# A nanobody against phosphoribosylpyrophosphate synthetase

The binder covered a stretch of β-strands and adjoining loops on phosphoribosylpyrophosphate synthetase from Candidatus Muproteobacteria. This surface mixed acidic side chains with nonpolar patches and accessible backbone groups.

Target sequence: MDVMSVNRYETVTEAVQALKARGYAIAFEPVHAGLFDPQRGTIVDAPALQLVEFHRFEGETDPDDMAVIYVFEARDGRRGYVIDAYGPYADPLLGELLTRLGAGASP

Starting nanobody: QVQLAESGGGLVQPGGSLRLSCSASGGLSGLRAVGWYRQAPGKQRELVASISLRGYELTNYADSVKGRFTISRDNVEKRVYLEMNNLKPEDTAVYYCNALVESDVYWGQGTQVTVSS

Folding the sequences together gives this model.
């Protein structure tokens, strides 16, 4: 399934607040096996994850301000997000995870 | 490859203080996050405090410990600390440190904290 940027927010902070209101409250951390849930101290393995949407933020004058919020849902109902840079500072571990999930589209 | 060790646990009276330390064999090159968790008998493990290093350093605390506990780390000595003040009986638990290093999560074996008069 192709997932496209759906961003309608001015800032990352604004988007995170809106996502939390929708129940996407876990700030996941990428690890090799999938996403670490710091609230529970457990890993959601990659086969149990689905990329729901992402929100791309363009840096107007500085590429270092470019960010993407990836929104995930786990098979067990956990919902959360990962904030990443894109361009030279993007996290390659997250890129590898997204490839395994079949997300296909770059942000 | 990374082995974590907690120290500083023990028996303390209510209102007392303890400082937990977490050290790593093999160092913490590629550290991405650290945290302290606790597990009381019959309960699930819960977050106490964490530092995420993704982008820049962000700290997070469980509501039950805000204002009483402080997580910190020492980049030179490569240690993580949990300073616990104004301890209460409900803080009694085994405390674990963890670290996300490169692509993996590592856990310590835990240290017992008992708050009892």
């Amino acid at each position: 399934m192709d997932v496209m940027s759906v961003n309608r927010y001015e800032t990352v902070t604004e988007a995170v607040q809106a996502l939390k209101a929708r129940g996407y409250a876990i700030a996941f951390e990428p690890v090799h096996a999938g996403l670490f849930d710091p609230q529970r101290g457990t890993i959601v393995d990659a086969p149990a994850l689905q990329l729901v949407e992402f929100h791309r933020f363009e840096g107007e004058t500085d590429p270092d301000d470019m960010a993407v919020i990836y929104v995930f849902e786990a098979r067990d109902g956990r919902r959360g997000y990962v904030i990443d840079a894109y361009g030279p500072y993007a996290d390659p571990l997250l890129g590898e995870l997204l490839t395994r999930l079949g997300a296909g589209a770059s942000p | 490859q990374v082995q974590l060790a907690e120290s500083g646990g023990g028996l303390v009276q209510p209102g007392g203080s303890l400082r937990l330390s977490c050290s790593a064999s093999g160092g913490l090159s590629g550290l991405r996050a650290v945290g302290w968790y606790r597990q009381a008998p019959g309960k699930q493990r819960e977050l106490v405090a964490s530092i995420s290093l993704r982008g820049y350093e962000l700290t997070n605390y469980a509501d039950s410990v805000k204002g009483r506990f402080t997580i910190s780390r020492d980049n030179v000595e490569k240690r993580v600390y949990l300073e616990m003040n104004n301890l209460k009986p409900e803080d009694t638990a085994v405390y674990y440190c963890n670290a996300l290093v490169e692509s993996d999560v590592y856990w310590g074996q835990g240290t017992q904290v008992t708050v009892s008069s």

All structures and binding changes came from a computational model assessing predicted interfaces, and none was measured. Residues are numbered sequentially along each chain, without an antibody numbering scheme, and substitutions always refer to the binder.

The starting design was the first baseline, the running best on which each variant was built. Its three binding loops (CDR1 to CDR3) all reached the target. Arg32 in CDR1 formed a salt bridge with target Asp91, Arg54 in CDR2 paired with target Asp84 and Asp91, and Leu100 and Val105 in CDR3 rested against target Phe36.

## 1. Positions 98, 100 and 103

The variant p.Asn98Ile, p.Leu100Arg, p.Ser103Met scored far below the baseline. It yielded no reliable pose, so its contacts were unknown. Binder Leu100 had lain against target Glu29, Val31 and Phe36. A charged arginine may have suited that largely nonpolar spot poorly, though its effect was not isolated.

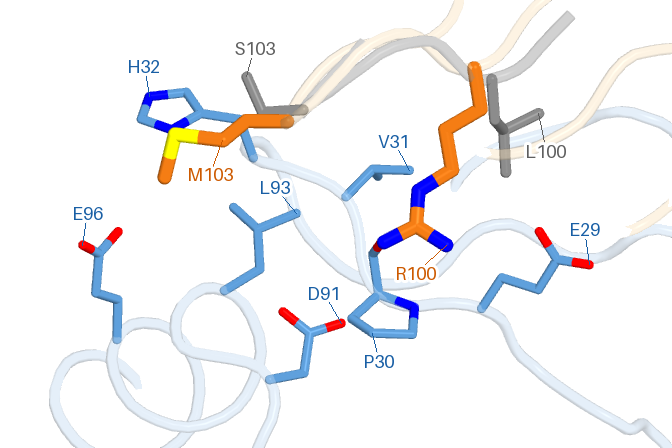
Substitutions p.Leu100Arg and p.Ser103Met near target Glu29, Val31 and His32, with old side chains gray, new ones orange and target residues blue. Each close-up shows one of several predicted models, with close polar atoms joined by dashes; some don't hold up in repeat predictions, and the text doesn't count them.

## 2. Positions 32, 54, 103 and 105

With p.Arg32Thr, p.Arg54Trp, p.Ser103Trp and p.Val105Phe, predicted affinity decreased sharply. The binder could not be placed with confidence. Threonine and tryptophan cannot reproduce the arginines' salt bridges to the target's acidic loops, which was a plausible cause, although added bulk in CDR3 may also have interfered.

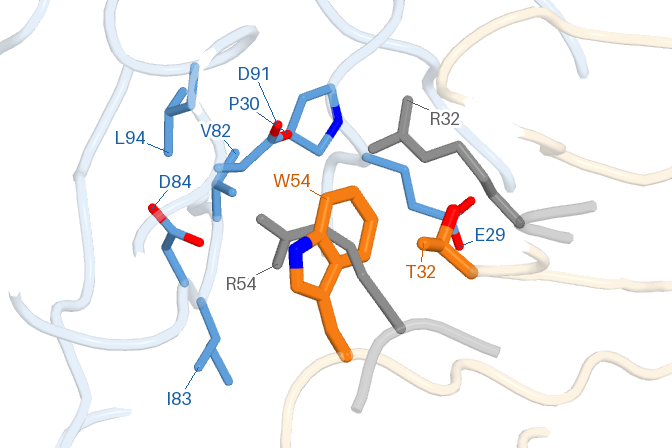
Substitutions p.Arg54Trp and p.Arg32Thr beside target Glu29, Asp84 and Asp91.

## 3. Positions 103 and 105

The pair p.Ser103Thr and p.Val105Gln was computed to be favorable and became the baseline. Binder Gln105 kept valine's contact with target Phe36, and its longer, polar side chain hydrogen-bonded to the backbone of target Gly41. Binder Thr103 still touched target His32 but lost the backbone hydrogen bond there. The pose also shifted, bringing binder Leu47 onto target Pro38, so the gain may have been spread across the interface.

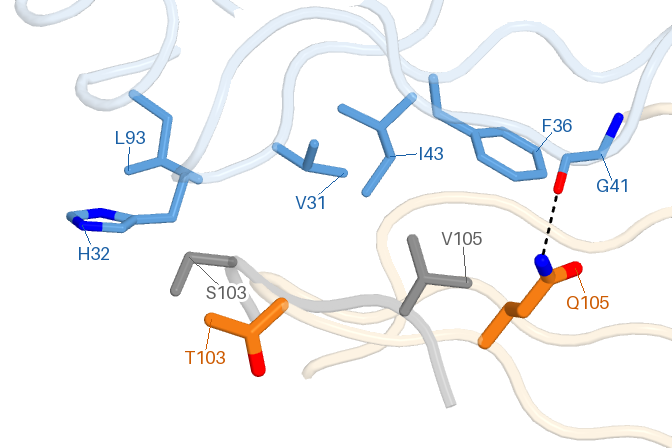
Substitutions p.Val105Gln and p.Ser103Thr with target His32, Phe36 and Gly41.

## 4. Positions 54, 56 and 100

Combining p.Arg54Ile, p.Tyr56Leu and p.Leu100Phe was computed to be strongly unfavorable. No dependable pose emerged. In the baseline, binder Arg54 had paired with target Glu29, Asp84 and Asp91, and placing a nonpolar isoleucine among those carboxylates probably contributed to the loss.

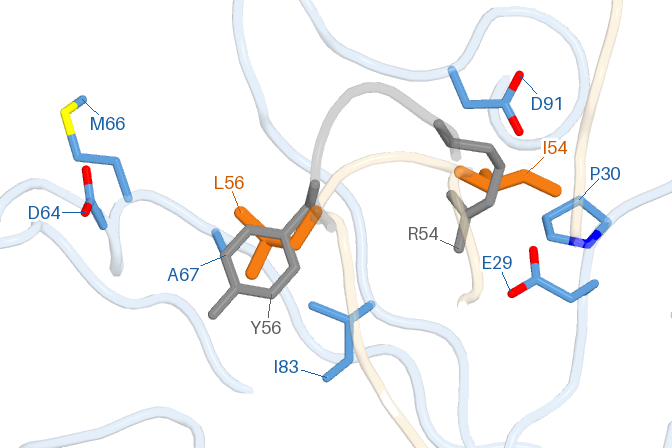
Substitutions p.Arg54Ile and p.Tyr56Leu, laid onto the earlier design's pose, near target Glu29, Ala67, Ile83 and Asp91.

## 5. Positions 103 and 105

Predicted affinity decreased steeply with p.Thr103Ser and p.Gln105Thr. Binder Thr105 still met target Phe36 but lacked the hydrogen bond to target Gly41, while binder Ser103 only grazed target His32. Farther away, binder Leu47 and Leu58 lost contact with target Pro38 and Ile83, respectively. Loosening both CDR3 positions together may have unsettled the wider interface.

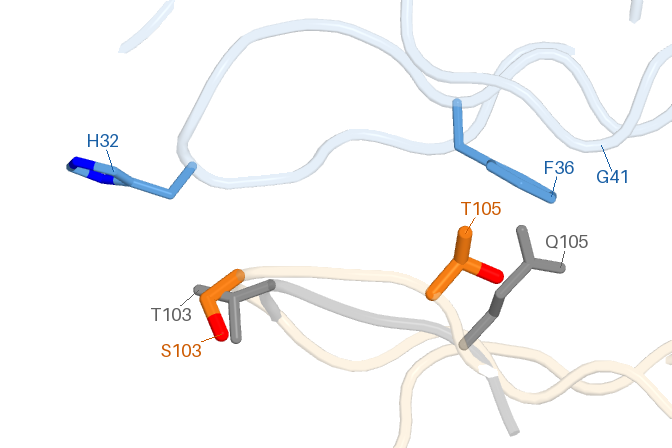
Substitutions p.Gln105Thr and p.Thr103Ser beside target His32, Phe36 and Gly41.

## 6. Positions 52, 56, 102 and 103

The variant carrying p.Ser52Tyr, p.Tyr56Ile, p.Glu102His and p.Thr103Gly scored far below the baseline. Binder Ser52 had hydrogen-bonded to target Glu29, and the ring of binder Tyr56 had covered a patch including target Ala67, Ile83 and Ala85. Their replacements made no lasting contact, nor did binder His102. New hydrogen bonding from the binder's Gly103 backbone to target His32 apparently could not compensate.

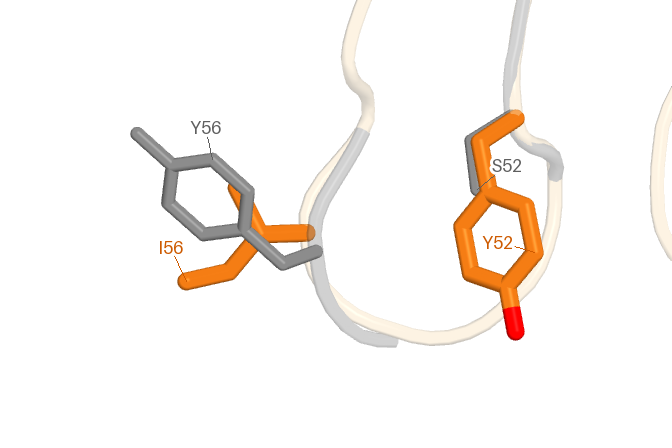
Substitutions p.Tyr56Ile and p.Ser52Tyr, with the old binder laid onto the new pose and no target residue close enough to draw.

## 7. Positions 52, 54 and 56

Together, p.Ser52Asn, p.Arg54Trp and p.Tyr56Trp were computed to be unfavorable. Binder Asn52 preserved the hydrogen bond to target Glu29. Binder Trp54 leaned on target Asp91 and Pro92 without arginine's salt bridges, and binder Trp56 found no stable partner. The large rings seemed a poor exchange for the charge pairing and packing they displaced.

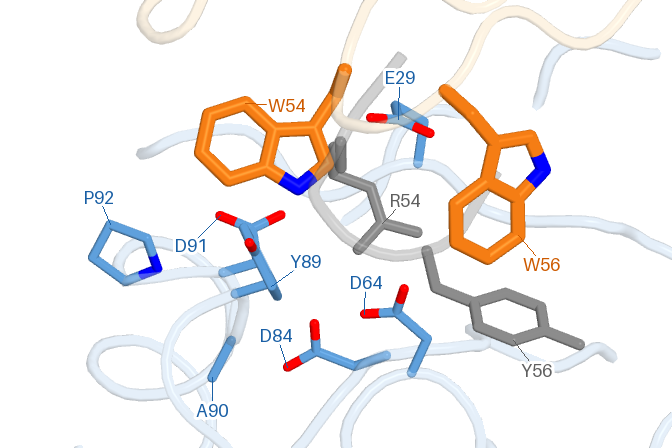
Substitutions p.Arg54Trp and p.Tyr56Trp near target Asp84, Asp91 and Pro92.

## 8. Positions 33, 55 and 56

With p.Ala33Leu, p.Gly55Ala and p.Tyr56Leu, predicted affinity increased, and all three were carried forward. Binder Ala33 had touched only target Glu29, whereas leucine also reached target Phe36 and Pro38. Binder Leu56 retained part of tyrosine's footprint, on target Ile83, Asp84 and Ala85, and binder Ala55 merely brushed target Tyr89.

The salt bridges rearranged too: binder Arg32 gained target Glu29 while binder Arg54 gave up its pairing with target Asp91. Extra nonpolar burial at position 33 was a plausible, though unisolated, source of the gain.

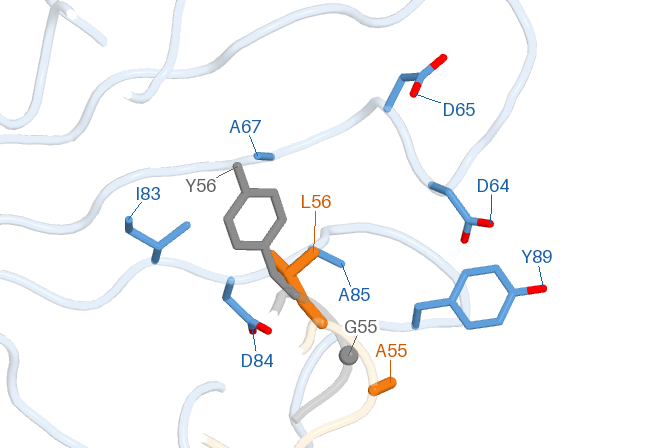
Substitutions p.Tyr56Leu and p.Gly55Ala with target Ile83, Asp84, Ala85 and Tyr89.

## 9. Positions 52 and 54

The pair p.Ser52Arg and p.Arg54Tyr scored about level with the baseline and was not kept. Binder Arg52 took over the hydrogen bond that Arg54 had made to the target's Ile83 backbone. Binder Tyr54 hydrogen-bonded to target Glu29, formerly serine's partner, and to target Asp91. This exchange suggested that Arg54 was replaceable when a nearby positive charge and suitable hydrogen-bond donors remained.

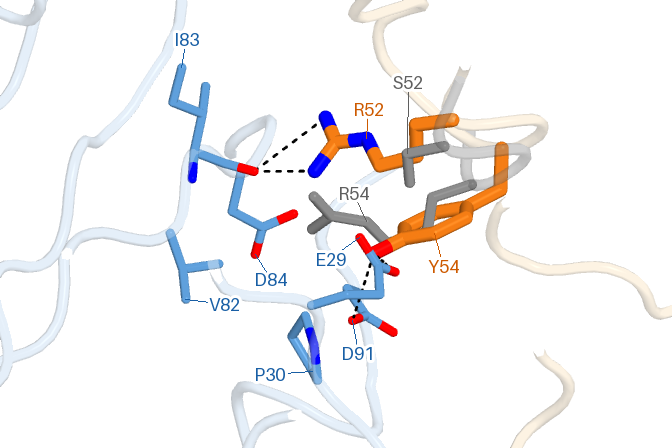
Substitutions p.Arg54Tyr and p.Ser52Arg beside target Glu29, Ile83 and Asp91.

## 10. Positions 32, 52 and 58

Predicted affinity decreased with p.Arg32Ser, p.Ser52Gly and p.Leu58Phe. Binder Arg32 had paired with target Glu29 and Asp91 and bonded to the target's Pro30 backbone, but serine hardly reached Glu29. Binder Gly52 had no hydroxyl to offer that same carboxylate. These polar losses likely outweighed the wider contact of binder Phe58 across target Ile83 and Asp84.

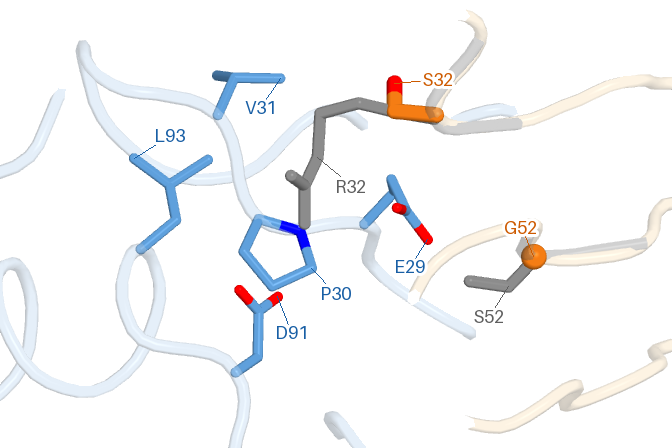
Substitutions p.Arg32Ser and p.Ser52Gly near target Glu29, Pro30 and Asp91.

## 11. Positions 31, 56, 58 and 104

The variant p.Leu31Ile, p.Leu56Arg, p.Leu58Val, p.Asp104Arg scored above the baseline and replaced it. Binder Arg56 left target Ile83 but stayed against target Asp84 and Ala85 and added a hydrogen bond to the target's Asp64 backbone. Binder Val58 kept leucine's contact with target Ile83, while positions 31 and 104 had no persistent contact before or after. The new hydrogen bond may have helped, as may a more positive binder facing an acidic surface.

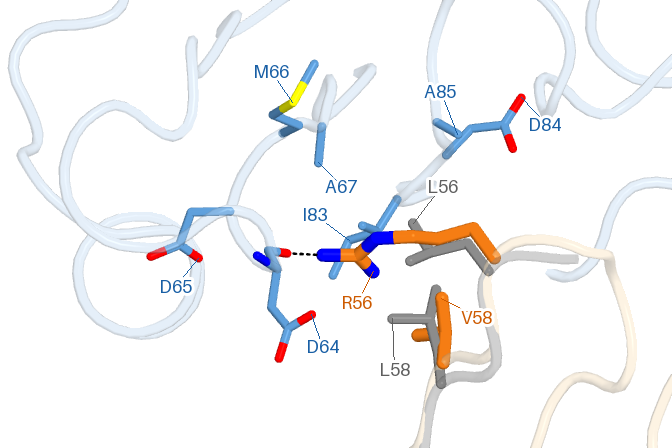
Substitutions p.Leu56Arg and p.Leu58Val with target Asp64, Ile83, Asp84 and Ala85.

## 12. Positions 32, 100 and 102

The set p.Arg32Lys, p.Leu100Ile and p.Glu102Ser was computed to be unfavorable. Binder Lys32 reproduced arginine's salt bridges and backbone hydrogen bond, binder Ile100 remained on target Phe36, and position 102 still only skimmed target Val31. The contacts did not explain the decline.

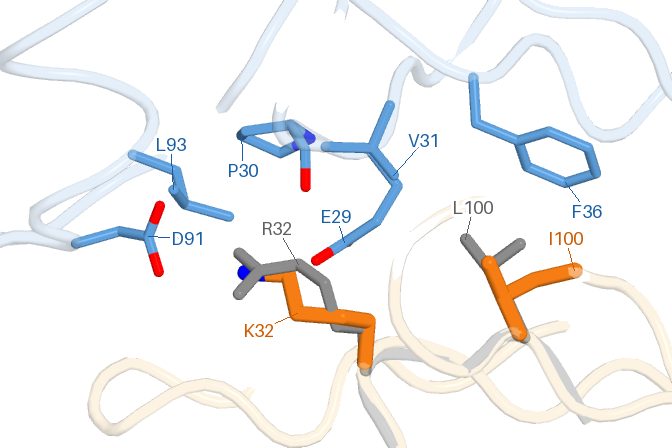
Substitutions p.Arg32Lys and p.Leu100Ile beside target Glu29, Phe36 and Asp91.

## 13. Positions 56 and 100

With p.Arg56Ser and p.Leu100Ile, the design scored below the baseline. The short binder Ser56 lost the hydrogen bond to target Asp64 and most of the contact with target Asp84 and Ala85, a likely cost. Binder Ile100 again held target Phe36, but it had now appeared in two unfavorable variants, so a penalty from its β-branched shape remained possible.

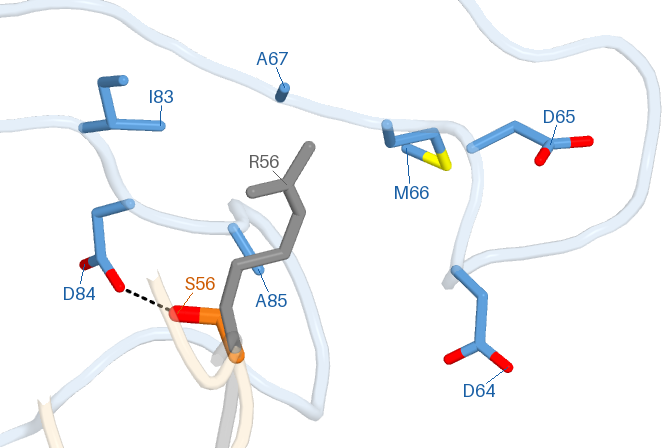
Substitution p.Arg56Ser near target Asp64, Asp84 and Ala85.

## 14. Positions 33 and 102

Predicted affinity was essentially unchanged by p.Leu33Ile and p.Glu102Arg, and the baseline stood. Binder Ile33 kept target Glu29 and Phe36 while losing Pro38. Position 102 stayed at the fringe of target Val31, which may explain why reversing its charge was tolerated.

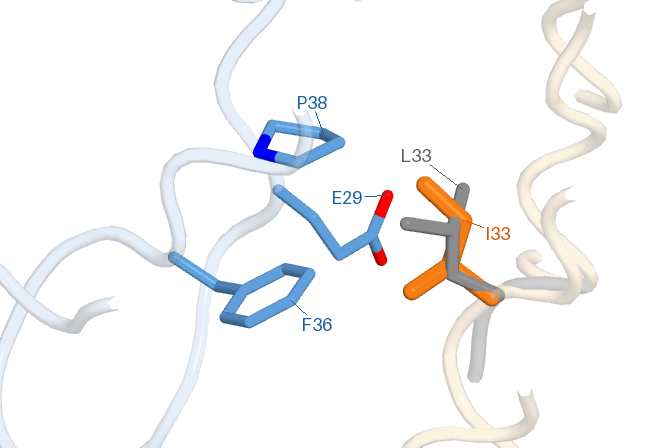
Substitution p.Leu33Ile with target Glu29, Phe36 and Pro38.

## 15. Positions 55, 56 and 105

Introducing p.Ala55Phe, p.Arg56Glu and p.Gln105Asn was computed to be highly unfavorable. Binder Phe55 settled on target Ile83, Asp84 and Ala85, where alanine had instead touched target Tyr89. Binder Glu56 disengaged, perhaps repelled by target Asp64 and Asp84 or displaced by the new ring. Binder Asn105, shorter than glutamine, lost the hydrogen bond to target Gly41, and binder Ser52 lost its bond to target Glu29.

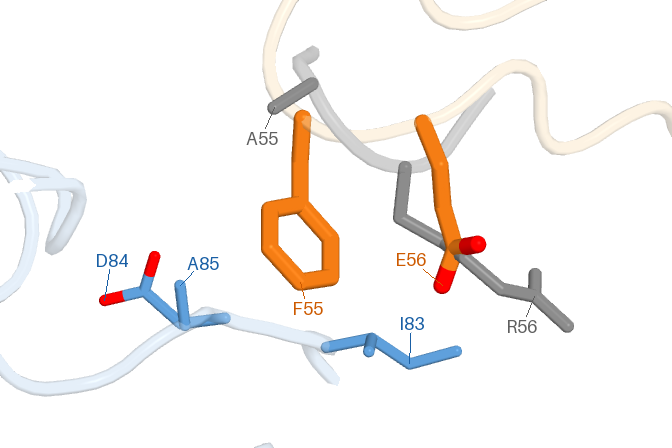
Substitutions p.Arg56Glu and p.Ala55Phe near target Ile83, Asp84 and Ala85, with the old binder laid onto the new pose.

## 16. Positions 103 and 105

The pair p.Thr103Asn and p.Gln105Ser was computed to be roughly neutral and was not carried forward. Binder Ser105 gave up target Phe36 and Gly41. However, binder Asn103 stayed on target Ile43 and gained a hydrogen bond to the target's Ala33 backbone, while binder Leu100 picked up target Glu29 and Val31. Gains elsewhere in CDR3 apparently offset the loss of glutamine.

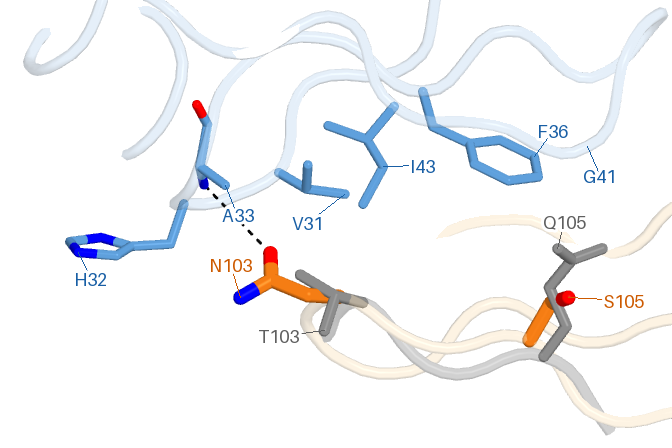
Substitutions p.Thr103Asn and p.Gln105Ser beside target Ala33, Phe36, Gly41 and Ile43.

## 17. Positions 54, 55, 56 and 102

With p.Arg54Leu, p.Ala55Pro, p.Arg56Ser and p.Glu102Thr, predicted affinity decreased greatly. Binder positions 54 to 56 lost nearly all contact, including the salt bridges to target Glu29 and Asp84, and the pose shifted. Binder Thr102 gained a backbone hydrogen bond with target His32, but stripping CDR2 of its arginines probably cost much more. Proline may also have distorted the loop.

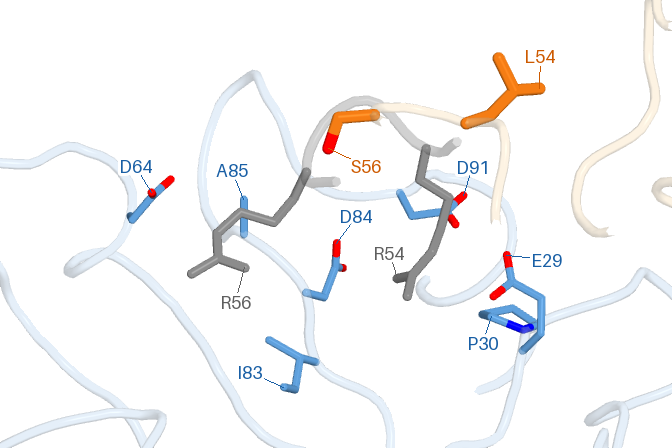
Substitutions p.Arg54Leu and p.Arg56Ser with target Glu29, Asp64, Asp84 and Asp91.

## The final design

Variant 11 was the best overall, scoring far above the start with a confidently predicted interface. It accumulated the changes of variants 3, 8 and 11, which amounted to p.Leu31Ile, p.Ala33Leu, p.Gly55Ala, p.Tyr56Arg, p.Leu58Val, p.Ser103Thr, p.Asp104Arg and p.Val105Gln.

Final sequence: QVQLAESGGGLVQPGGSLRLSCSASGGLSGIRLVGWYRQAPGKQRELVASISLRAREVTNYADSVKGRFTISRDNVEKRVYLEMNNLKPEDTAVYYCNALVETRQYWGQGTQVTVSS

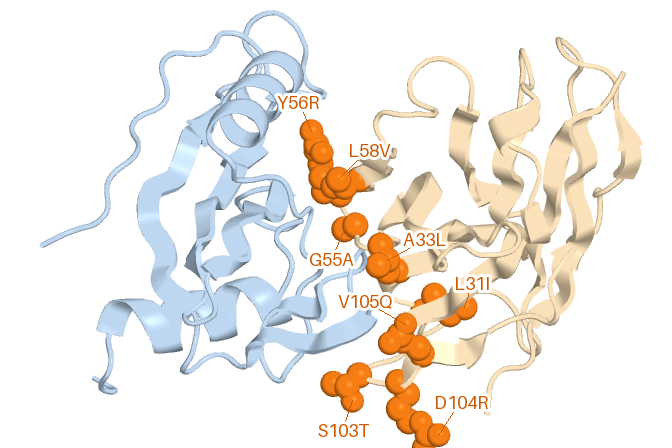
The whole final complex, with the target pale blue, the binder pale orange and side chains that differ from the start as orange spheres.

## What this target wants from a binder

The predictions favored positive charge and hydrogen-bond donors facing target Glu29, Asp84 and Asp91, supplied by binder Arg32, Ser52 and Arg54. Replacing Arg54 was tolerated only when tyrosine took its place and arginine moved to position 52. At binder position 56, they favored a long side chain such as arginine, able to lie along target Asp84 and Ala85 and reach the Asp64 backbone.

Around target Phe36 and Pro38, they favored aliphatic side chains: leucine or isoleucine at binder position 33 and leucine at 100. Binder Ala55 and Val58 added compact contacts with target Tyr89 and Ile83. CDR3 scored best with an amide reaching the target backbone, either Gln105 alongside Thr103 or, about equally, Asn103 alongside Ser105.

Every variant changed several residues, so these preferences remained inferences. The predictions argued against small neutral residues at binder position 32, nonpolar ones at 54, serine or glutamate at 56, and loosening 103 and 105 together without a replacement contact.